Target, PCRF domain-containing protein (possibly one domain of it): MTTIPVKKELLEELVDLKLKFLYDEIDKILAKWSYESPTQLLQDAKTGVLEEAEDDAITLKHLIDQREELFNLKRDWNNL
Starting binder, a nanobody: QVQLVESGGGLVQAGDSLRLACAASGIEFFMFKMGWFRQAPGKEREYIARINSGSTYKYYADSVKGRYTISRDNAKNTAYLQMNSLKPEDTANYYCAAAGLDGIFRADNGAAYWGQGTQVTVSS

Computed backbone of the complex, before any changes:
Amino acid sequence: MTTIPVKKELLEELVDLKLKFLYDEIDKILAKWSYESPTQLLQDAKTGVLEEAEDDAITLKHLIDQREELFNLKRDWNNL
Amino acid sequence: QVQLVESGGGLVQAGDSLRLACAASGIEFFMFKMGWFRQAPGKEREYIARINSGSTYKYYADSVKGRYTISRDNAKNTAYLQMNSLKPEDTANYYCAAAGLDGIFRADNGAAYWGQGTQVTVSS
């Protein structure tokens, strides 16, 4: 694996742009099903209350996981 | 330090319009849903409007639907509440609130941050 040095400010800007994209995509799914909380939508899809949203719930979980990965990255580099 | 500061309240006549603003500082604004609440003297606080971070979904309580419009400008870290066709029963202290992605404003612990409020008084 090859690494290259980057300015912290540029990396922060790129992560923030990705986070904005993730929030936009999450908002679209929540709006489609009229949910306020990702956790509530995921729970209702899992329990069958909202079985028709199963594909969107899978996508939503991946978006949430990506968001958490970026939060962990921001947390780690602020500790450096 | 996180601050939400409401402005734009005042005394108006029935039928008038007002625009409230909620200026946020100390948070990454695009990560937060924004909501408006109001509380009249002697009454419980009422959840009246919400806007998600991307402005793709808006909620209004039935008591204000059709008369109020929530909006936000993420570049200015500000949420707005346009209030039209005001009635004396709209008289209240108006609060903005911010909730994280998983927050539910109707729940007791839904909002992470609250403003101090701005008074709106509508005379007949």

Residues are numbered sequentially along each chain as shown. The structures and binding effects described here were all computed; none was measured in an experiment.

The site on the target is mostly helical. One helical stretch supplies D16, L19, K20, Y23, D24, I26, D27, K28, L30 and A31. A loop follows, S34 to S37, then P38 and T39, and a more distant helix adds I64, R67, F71 and K74. The site is therefore a greasy groove with a clearly acidic rim at D16, D24, D27 and E36.

The starting nanobody used all three of its variable loops. In CDR1, F30 and M31 packed around the target's Y23, while K33 hydrogen-bonded to the backbone of E36. In CDR2, R50 formed a salt bridge with E36, N52, S53 and G54 gathered at D27, and Y57 rested on A31. In CDR3, L101 filled the groove between Y23, I26, P38 and R67. Beside it, D102 hydrogen-bonded to S37 and T39, I104 packed near E36, and F105 held E36 through its backbone.

## Step 1: Y57H/F105W

Following Y57H/F105W, the target was predicted to be bound far worse than by the working design, which at this point was the starting nanobody. Neither mutation was kept. Y57, in CDR2, had packed on the target's A31, and F105, in CDR3, had made a backbone hydrogen bond to E36. The variant could not be placed reliably on the target, so its new contacts are unknown. Histidine is smaller and more polar than tyrosine, which may have suited A31 less well, but the two changes cannot be separated.

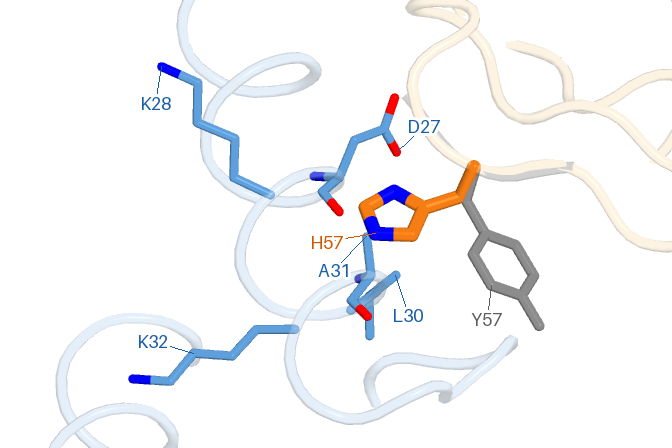
Y57H, with the old side chain in gray, the new one in orange and the target's D27, K28, L30, A31 and K32 in blue, the variant laid onto the earlier design's pose. Here and below, any dashes link polar atoms that lie close in one sampled model; the discussion ignores those that don't recur across predictions.

## Step 2: Y57Q/G103A

Consider Y57Q/G103A, which was predicted to improve binding; both mutations joined the working design. At position 57 in CDR2, tyrosine had only packed on the target's A31. The glutamine packed on L30 and A31, and its side chain also hydrogen-bonded to the backbone of L30 and Y35. Position 103, in CDR3, had little contact with E36 before or after. Elsewhere, the binder's K33 gained a salt bridge with E36. Glutamine's polar amide probably suited the exposed backbone here, though G103A was not tested apart from it.

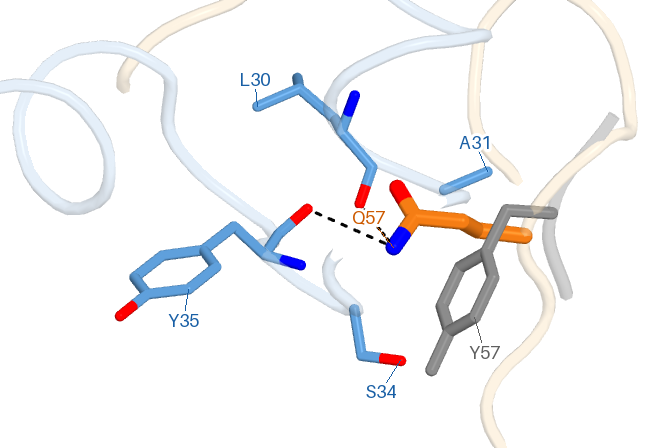
Y57Q beside the target's L30, A31, S34 and Y35.

## Step 3: T56R

The T56R substitution was predicted to enhance affinity for the target, and it was carried forward. T56, in CDR2, had made only slight contact with the target's D27 and A31. The arginine formed salt bridges with both D24 and D27 and packed on D27, K28 and A31. There were small costs: it sat close to K28, which carries the same charge, and the neighboring Q57 no longer packed on L30. The likely reason for the gain is simple charge pairing, a positive side chain placed between two acids. As the only change made, T56R can take the credit.

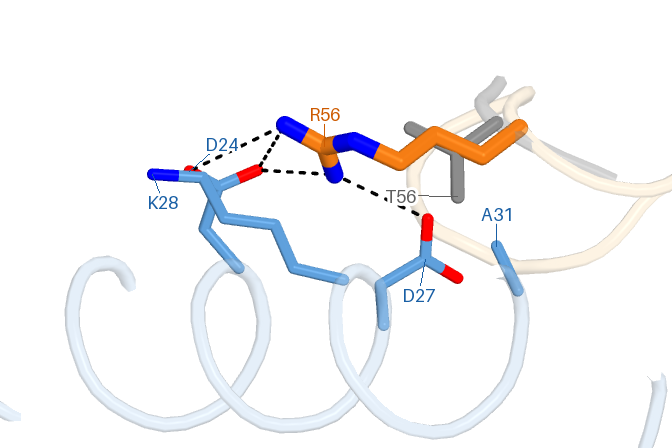
T56R beside the target's D24, D27, K28 and A31.

## Step 4: S55G

Given S55G, the model expected binding that was about the same, and the working design stayed as it was. S55 sits in CDR2 next to the new arginine, but it only grazed the target's D27. Glycine, which has no side chain beyond a hydrogen, grazed it in the same way. With so little contact to lose, a neutral result is unsurprising.

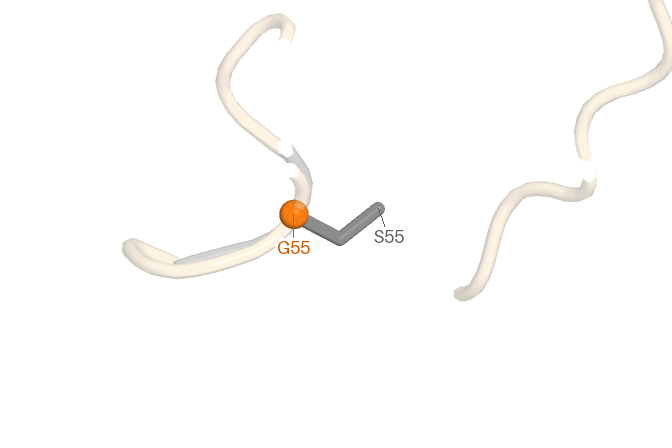
S55G, where no target residue is close enough to be drawn.

## Step 5: M31H/Q57V

When M31H/Q57V was applied, contact with the target was expected to weaken greatly, and neither mutation was kept. In CDR1, H31 still packed on the target's Y23 and F71, as M31 had, and added a hydrogen bond to Y23. In CDR2, V57 packed on D27 and A31 but lost the hydrogen bonds that Q57 had made to the backbone of L30 and Y35. The binder's R56 also lost its salt bridge with D27 and its packing on A31. New packing by F30 on D16 and by S53 on Y23 evidently did not compensate. Valine's side chain cannot hydrogen-bond, which may explain part of the drop, but the histidine's share is unknown.

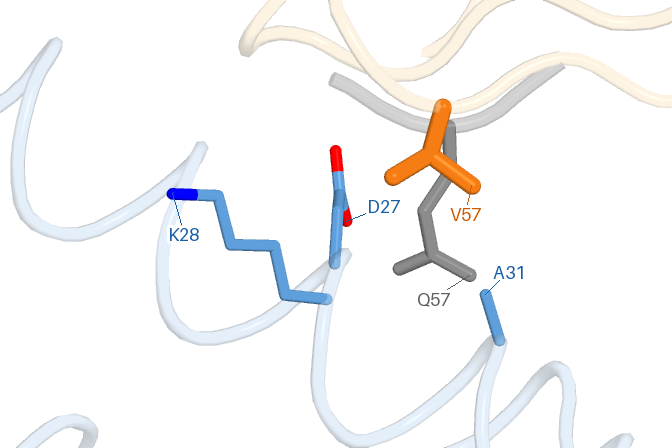
Q57V beside the target's D27, K28 and A31, with the old binder laid onto the new pose.

## Step 6: D102Y/F105K

Following D102Y/F105K, the target was predicted to be bound far worse than by the working design, which was left unchanged. D102, in CDR3, had hydrogen-bonded to the target's S37 and T39, including the backbone of T39, while F105 had used its own backbone to hold E36. No trustworthy placement emerged for the variant, so what replaced those contacts cannot be read. Tyrosine is much larger than aspartate and uncharged, so it may have fitted poorly beside S37 and T39. The lysine could equally have contributed.

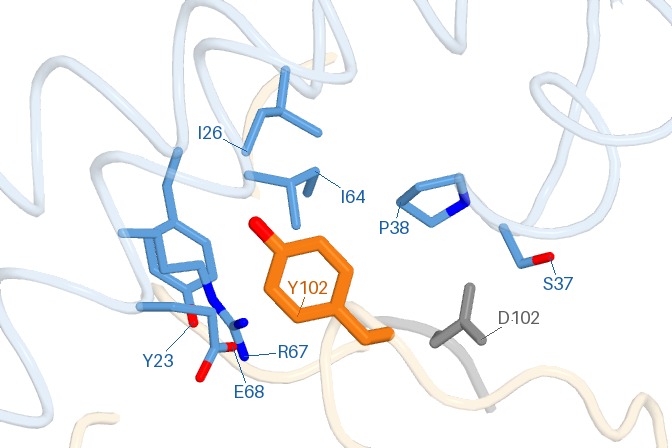
D102Y near the target's Y23, I26, S37, P38, I64, R67 and E68, the variant laid onto the earlier design's pose.

## Step 7: K33Q/S53P

Consider K33Q/S53P, which was predicted to worsen binding by a wide margin; neither mutation was adopted. K33, in CDR1, had paired with the target's E36 twice over, through a salt bridge and through a hydrogen bond to its backbone. S53, in CDR2, by now touched Y23 and D27 only lightly. The model again gave no dependable pose for the variant. Glutamine is uncharged and cannot form a salt bridge with E36, a plausible source of loss, but the proline was never tested alone.

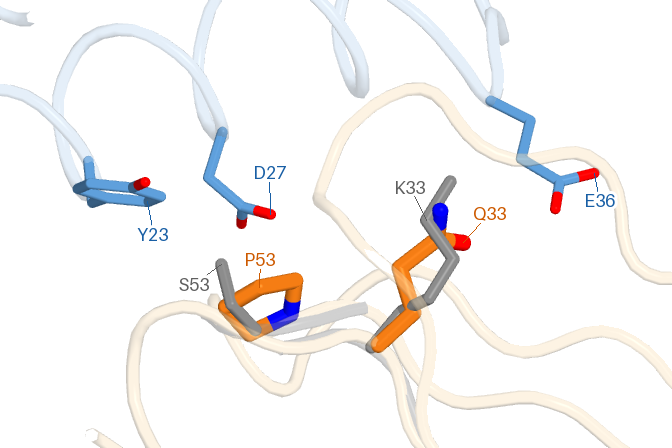
S53P and K33Q near the target's Y23, D27 and E36, the variant laid onto the earlier design's pose.

## Step 8: E28L

The E28L substitution was predicted to be roughly neutral with respect to affinity for the target, and it was not carried forward. E28, in CDR1, lay close to the target's D16, two negative charges side by side. Leucine removed that clash of charge and packed on D16 instead, while the binder's D102 lost its packing on T39. Relieving the repulsion might have been expected to help; the contacts do not show clearly why it didn't.

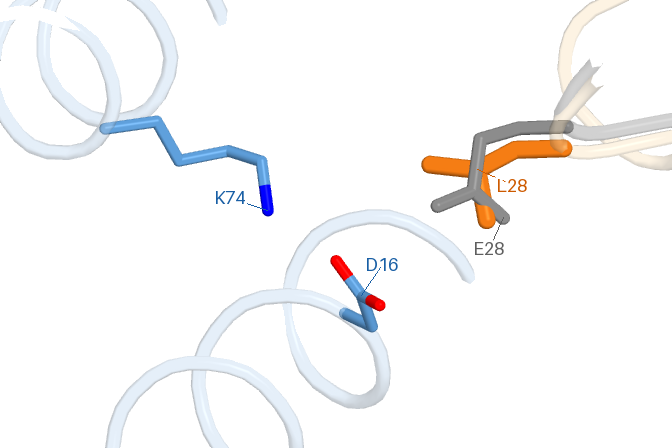
E28L beside the target's D16 and K74.

## Step 9: A103T

Given A103T, the model expected binding that was more or less unaltered, and the alanine stayed. Position 103, in CDR3, had only marginal contact with the target's E36 with either residue. Its neighbors did shift: L101 no longer packed on R67, and D102 lost both its packing on T39 and its hydrogen bond to that residue's backbone. Those losses would suggest a penalty, yet none was predicted, and the contacts leave that unexplained.

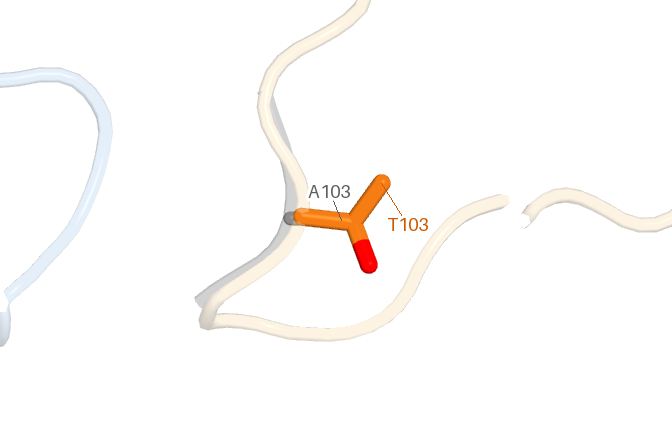
A103T, where no target residue is close enough to be drawn.

## Step 10: L101S

When L101S was applied, contact with the target was expected to weaken, and the leucine was retained. L101, in CDR3, had packed on the target's Y23, I26, P38 and R67. Serine replaced all of that with a single hydrogen bond to R67. Elsewhere, the binder's N52 and S55 gained hydrogen bonds around D27 and E36, while K33 lost its hydrogen bond to the backbone of E36 and R56 lost its salt bridge with D27. Serine is small and polar, so it probably left a largely greasy groove underfilled.

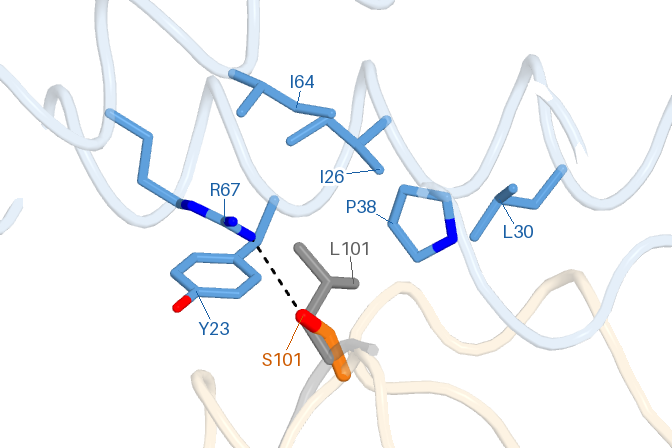
L101S beside the target's Y23, I26, L30, P38, I64 and R67.

## Step 11: D102N

Following D102N, the target was predicted to be bound about as well as by the working design, which kept its aspartate. In CDR3, N102 held on to a hydrogen bond with the target's T39 but lost those to S37 and to the backbone of T39. In CDR2, R56 lost its salt bridge with D27 and Q57 its hydrogen bond to the backbone of L30, while N52 gained hydrogen bonds to D27 and the backbone of E36, and S55 gained one to D27. Asparagine is close to aspartate in size and still polar, which may be why it was tolerated.

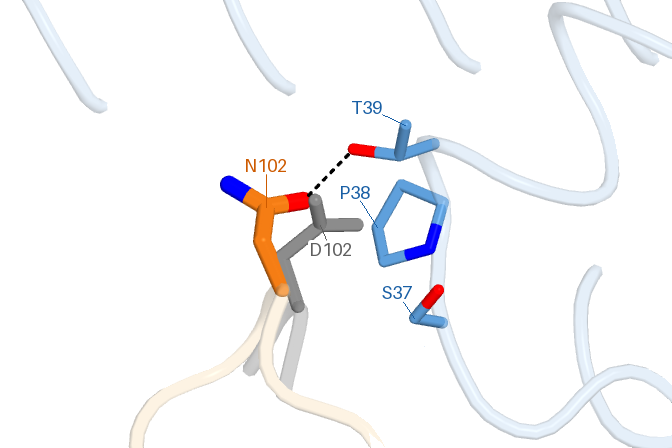
D102N beside the target's S37, P38 and T39.

## Step 12: N52S/S55G/F105P

Consider N52S/S55G/F105P, which was predicted to improve binding; all three mutations entered the working design. In CDR2, N52 had only brushed the target's D27, Y35 and E36, whereas S52 hydrogen-bonded to D27. G55 grazed D27 much as S55 had. In CDR3, P105 gave up the backbone hydrogen bond to E36 and made no steady contact. Around E36, the binder's Y59 gained packing, while K33 lost its salt bridge and R50 its packing. Serine's small polar side chain seems a good match for D27, but F105P may matter too. S55G had looked neutral alone.

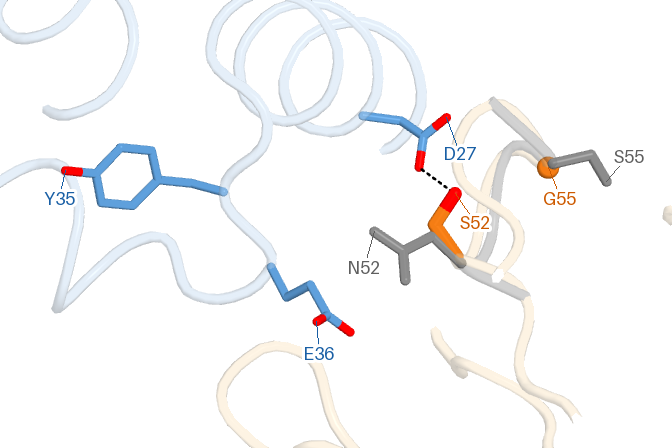
N52S and S55G beside the target's D27, Y35 and E36.

## Step 13: F30R/L101T/D102I

The F30R/L101T/D102I substitution was predicted to reduce affinity for the target sharply, and the working design was unchanged. F30, in CDR1, had packed on the target's L19, K20 and Y23. In CDR3, L101 had filled the groove and D102 had hydrogen-bonded to S37 and T39. The variant had no pose worth trusting. Each mutation reversed the local chemistry, putting polar residues where greasy ones had packed and a greasy one where a polar one had bonded. That probably hurt, in proportions that cannot be assigned.

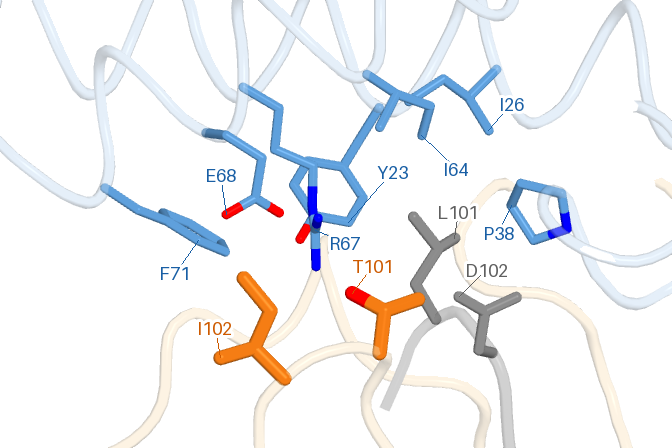
L101T and D102I near the target's Y23, I26, P38, I64, R67, E68 and F71, the variant laid onto the earlier design's pose.

## Step 14: G54A/D102P

Given G54A/D102P, the model expected binding that was greatly diminished, and both original residues stayed. G54, in CDR2, had made a backbone hydrogen bond to the target's D27, and D102 had made its usual set to S37 and T39. The variant's position on the target was too uncertain to interpret. Proline's side chain cannot hydrogen-bond as aspartate's does, a likely handicap at position 102, though the added methyl at position 54 may also have interfered.

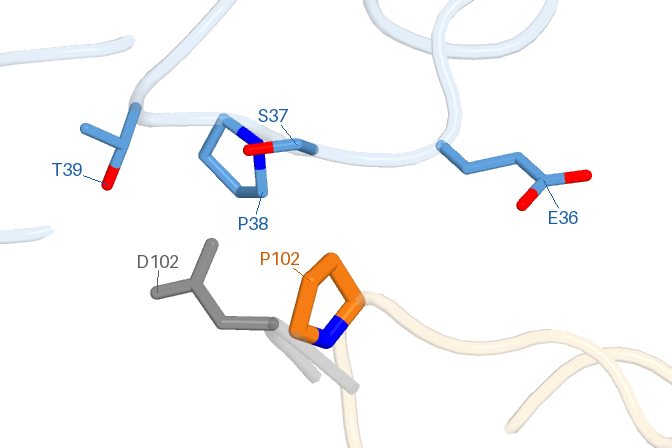
D102P near the target's E36, S37, P38 and T39.

## Step 15: E28Q/R50K/D102Y

When E28Q/R50K/D102Y was applied, contact with the target was expected to weaken severely, and none of the three was kept. In CDR1, Q28 merely skimmed the target's D16 and K74. In CDR2, K50 preserved the salt bridge with E36. In CDR3, Y102 lost every hydrogen bond to S37 and T39 and came only loosely near R67 and E68. L101 stopped packing on I26 and P38, and K33 lost its hydrogen bond to the backbone of E36. The bulky tyrosine may have disturbed its neighbor L101, but the three changes came together.

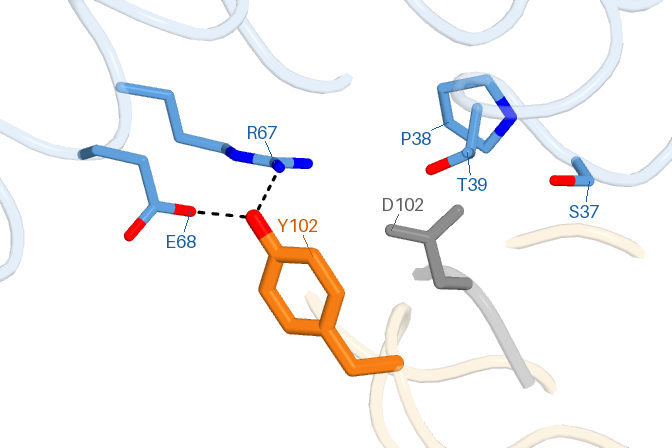
D102Y beside the target's S37, P38, T39, R67 and E68.

## Step 16: R56F/D102Y

Following R56F/D102Y, the target was predicted to be bound far worse than by the working design, which kept R56 and D102. F56, in CDR2, still packed on the target's D27 and K28 and kept a backbone hydrogen bond to D27, but the salt bridges with D24 and D27 were gone. Y102 again lost the hydrogen bonds to S37 and T39, and L101 again let go of I26 and P38. Phenylalanine has no charge to offer two acids, which probably accounts for some of the loss.

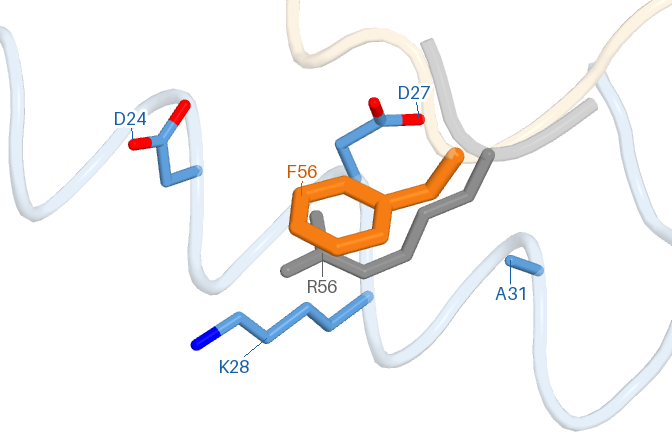
R56F beside the target's D24, D27, K28 and A31.

## Step 17: S52I/L101M/D102Q

Consider S52I/L101M/D102Q, which was predicted to worsen binding heavily; none of these mutations was kept. In CDR2, I52 packed on the target's E36 but lost the hydrogen bond to D27. In CDR3, M101 kept only the packing on Y23, and Q102 made no steady contact. The binder's K33 and R56 each lost a hydrogen bond as well. Isoleucine cannot hydrogen-bond to an acid through its side chain, one probable weakness among several.

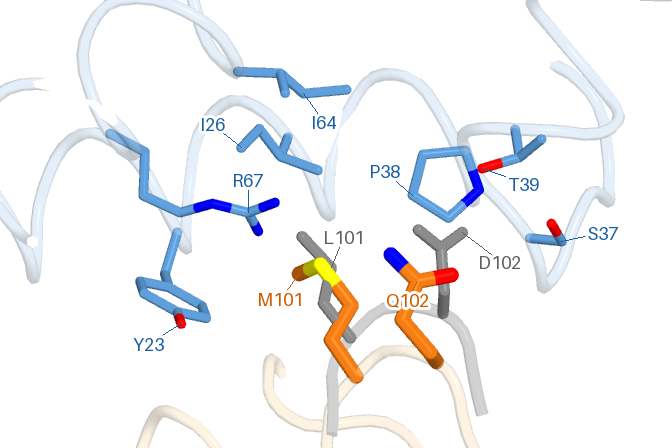
L101M and D102Q beside the target's Y23, I26, S37, P38, T39, I64 and R67.

## The final design

The best design was the one reached at step 12, carrying N52S, S55G, T56R, Y57Q, G103A and F105P. It was predicted to bind far better than the starting nanobody, with a confidently modelled interface.

Final binder: QVQLVESGGGLVQAGDSLRLACAASGIEFFMFKMGWFRQAPGKEREYIARISSGGRQKYYADSVKGRYTISRDNAKNTAYLQMNSLKPEDTANYYCAAAGLDAIPRADNGAAYWGQGTQVTVSS

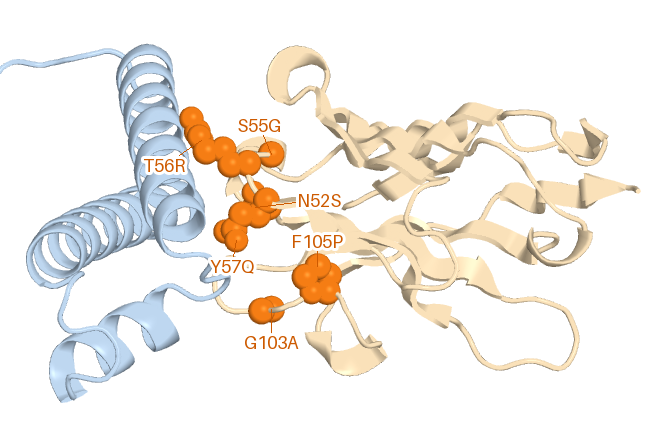
The whole final complex, with the target in pale blue, the binder in pale orange and the side chains that differ from the start as orange spheres.

## What this target wants from a binder

The predictions favor a greasy center with polar and positive surroundings. At position 101, leucine should stay: serine alone was worse, and threonine and methionine appeared only in failing combinations. F30 and M31 pack around the target's Y23 and look worth keeping, though neither was tested alone.

The acidic rim favors positive charge. R56, facing D24 and D27, is the clearest single gain. R50 and K33 both serve E36; lysine at 50 kept the salt bridge, but only within a failing group. Small or polar groups suit the rest of CDR2: S52 and G54 at D27, and Q57 at the backbone of Y35.

Position 102 favors a compact polar residue that can reach S37 and T39. Asparagine was about as good as aspartate, while tyrosine, isoleucine, proline and glutamine all featured in large predicted losses, always with other mutations. Positions 55 and 103 appear tolerant, as does 28 towards leucine. Position 105 remains open, since proline arrived in a successful group. Above all, the predictions advise against shrinking L101, burying greasy side chains where hydrogen bonds are made, or removing positive charge opposite the target's acids.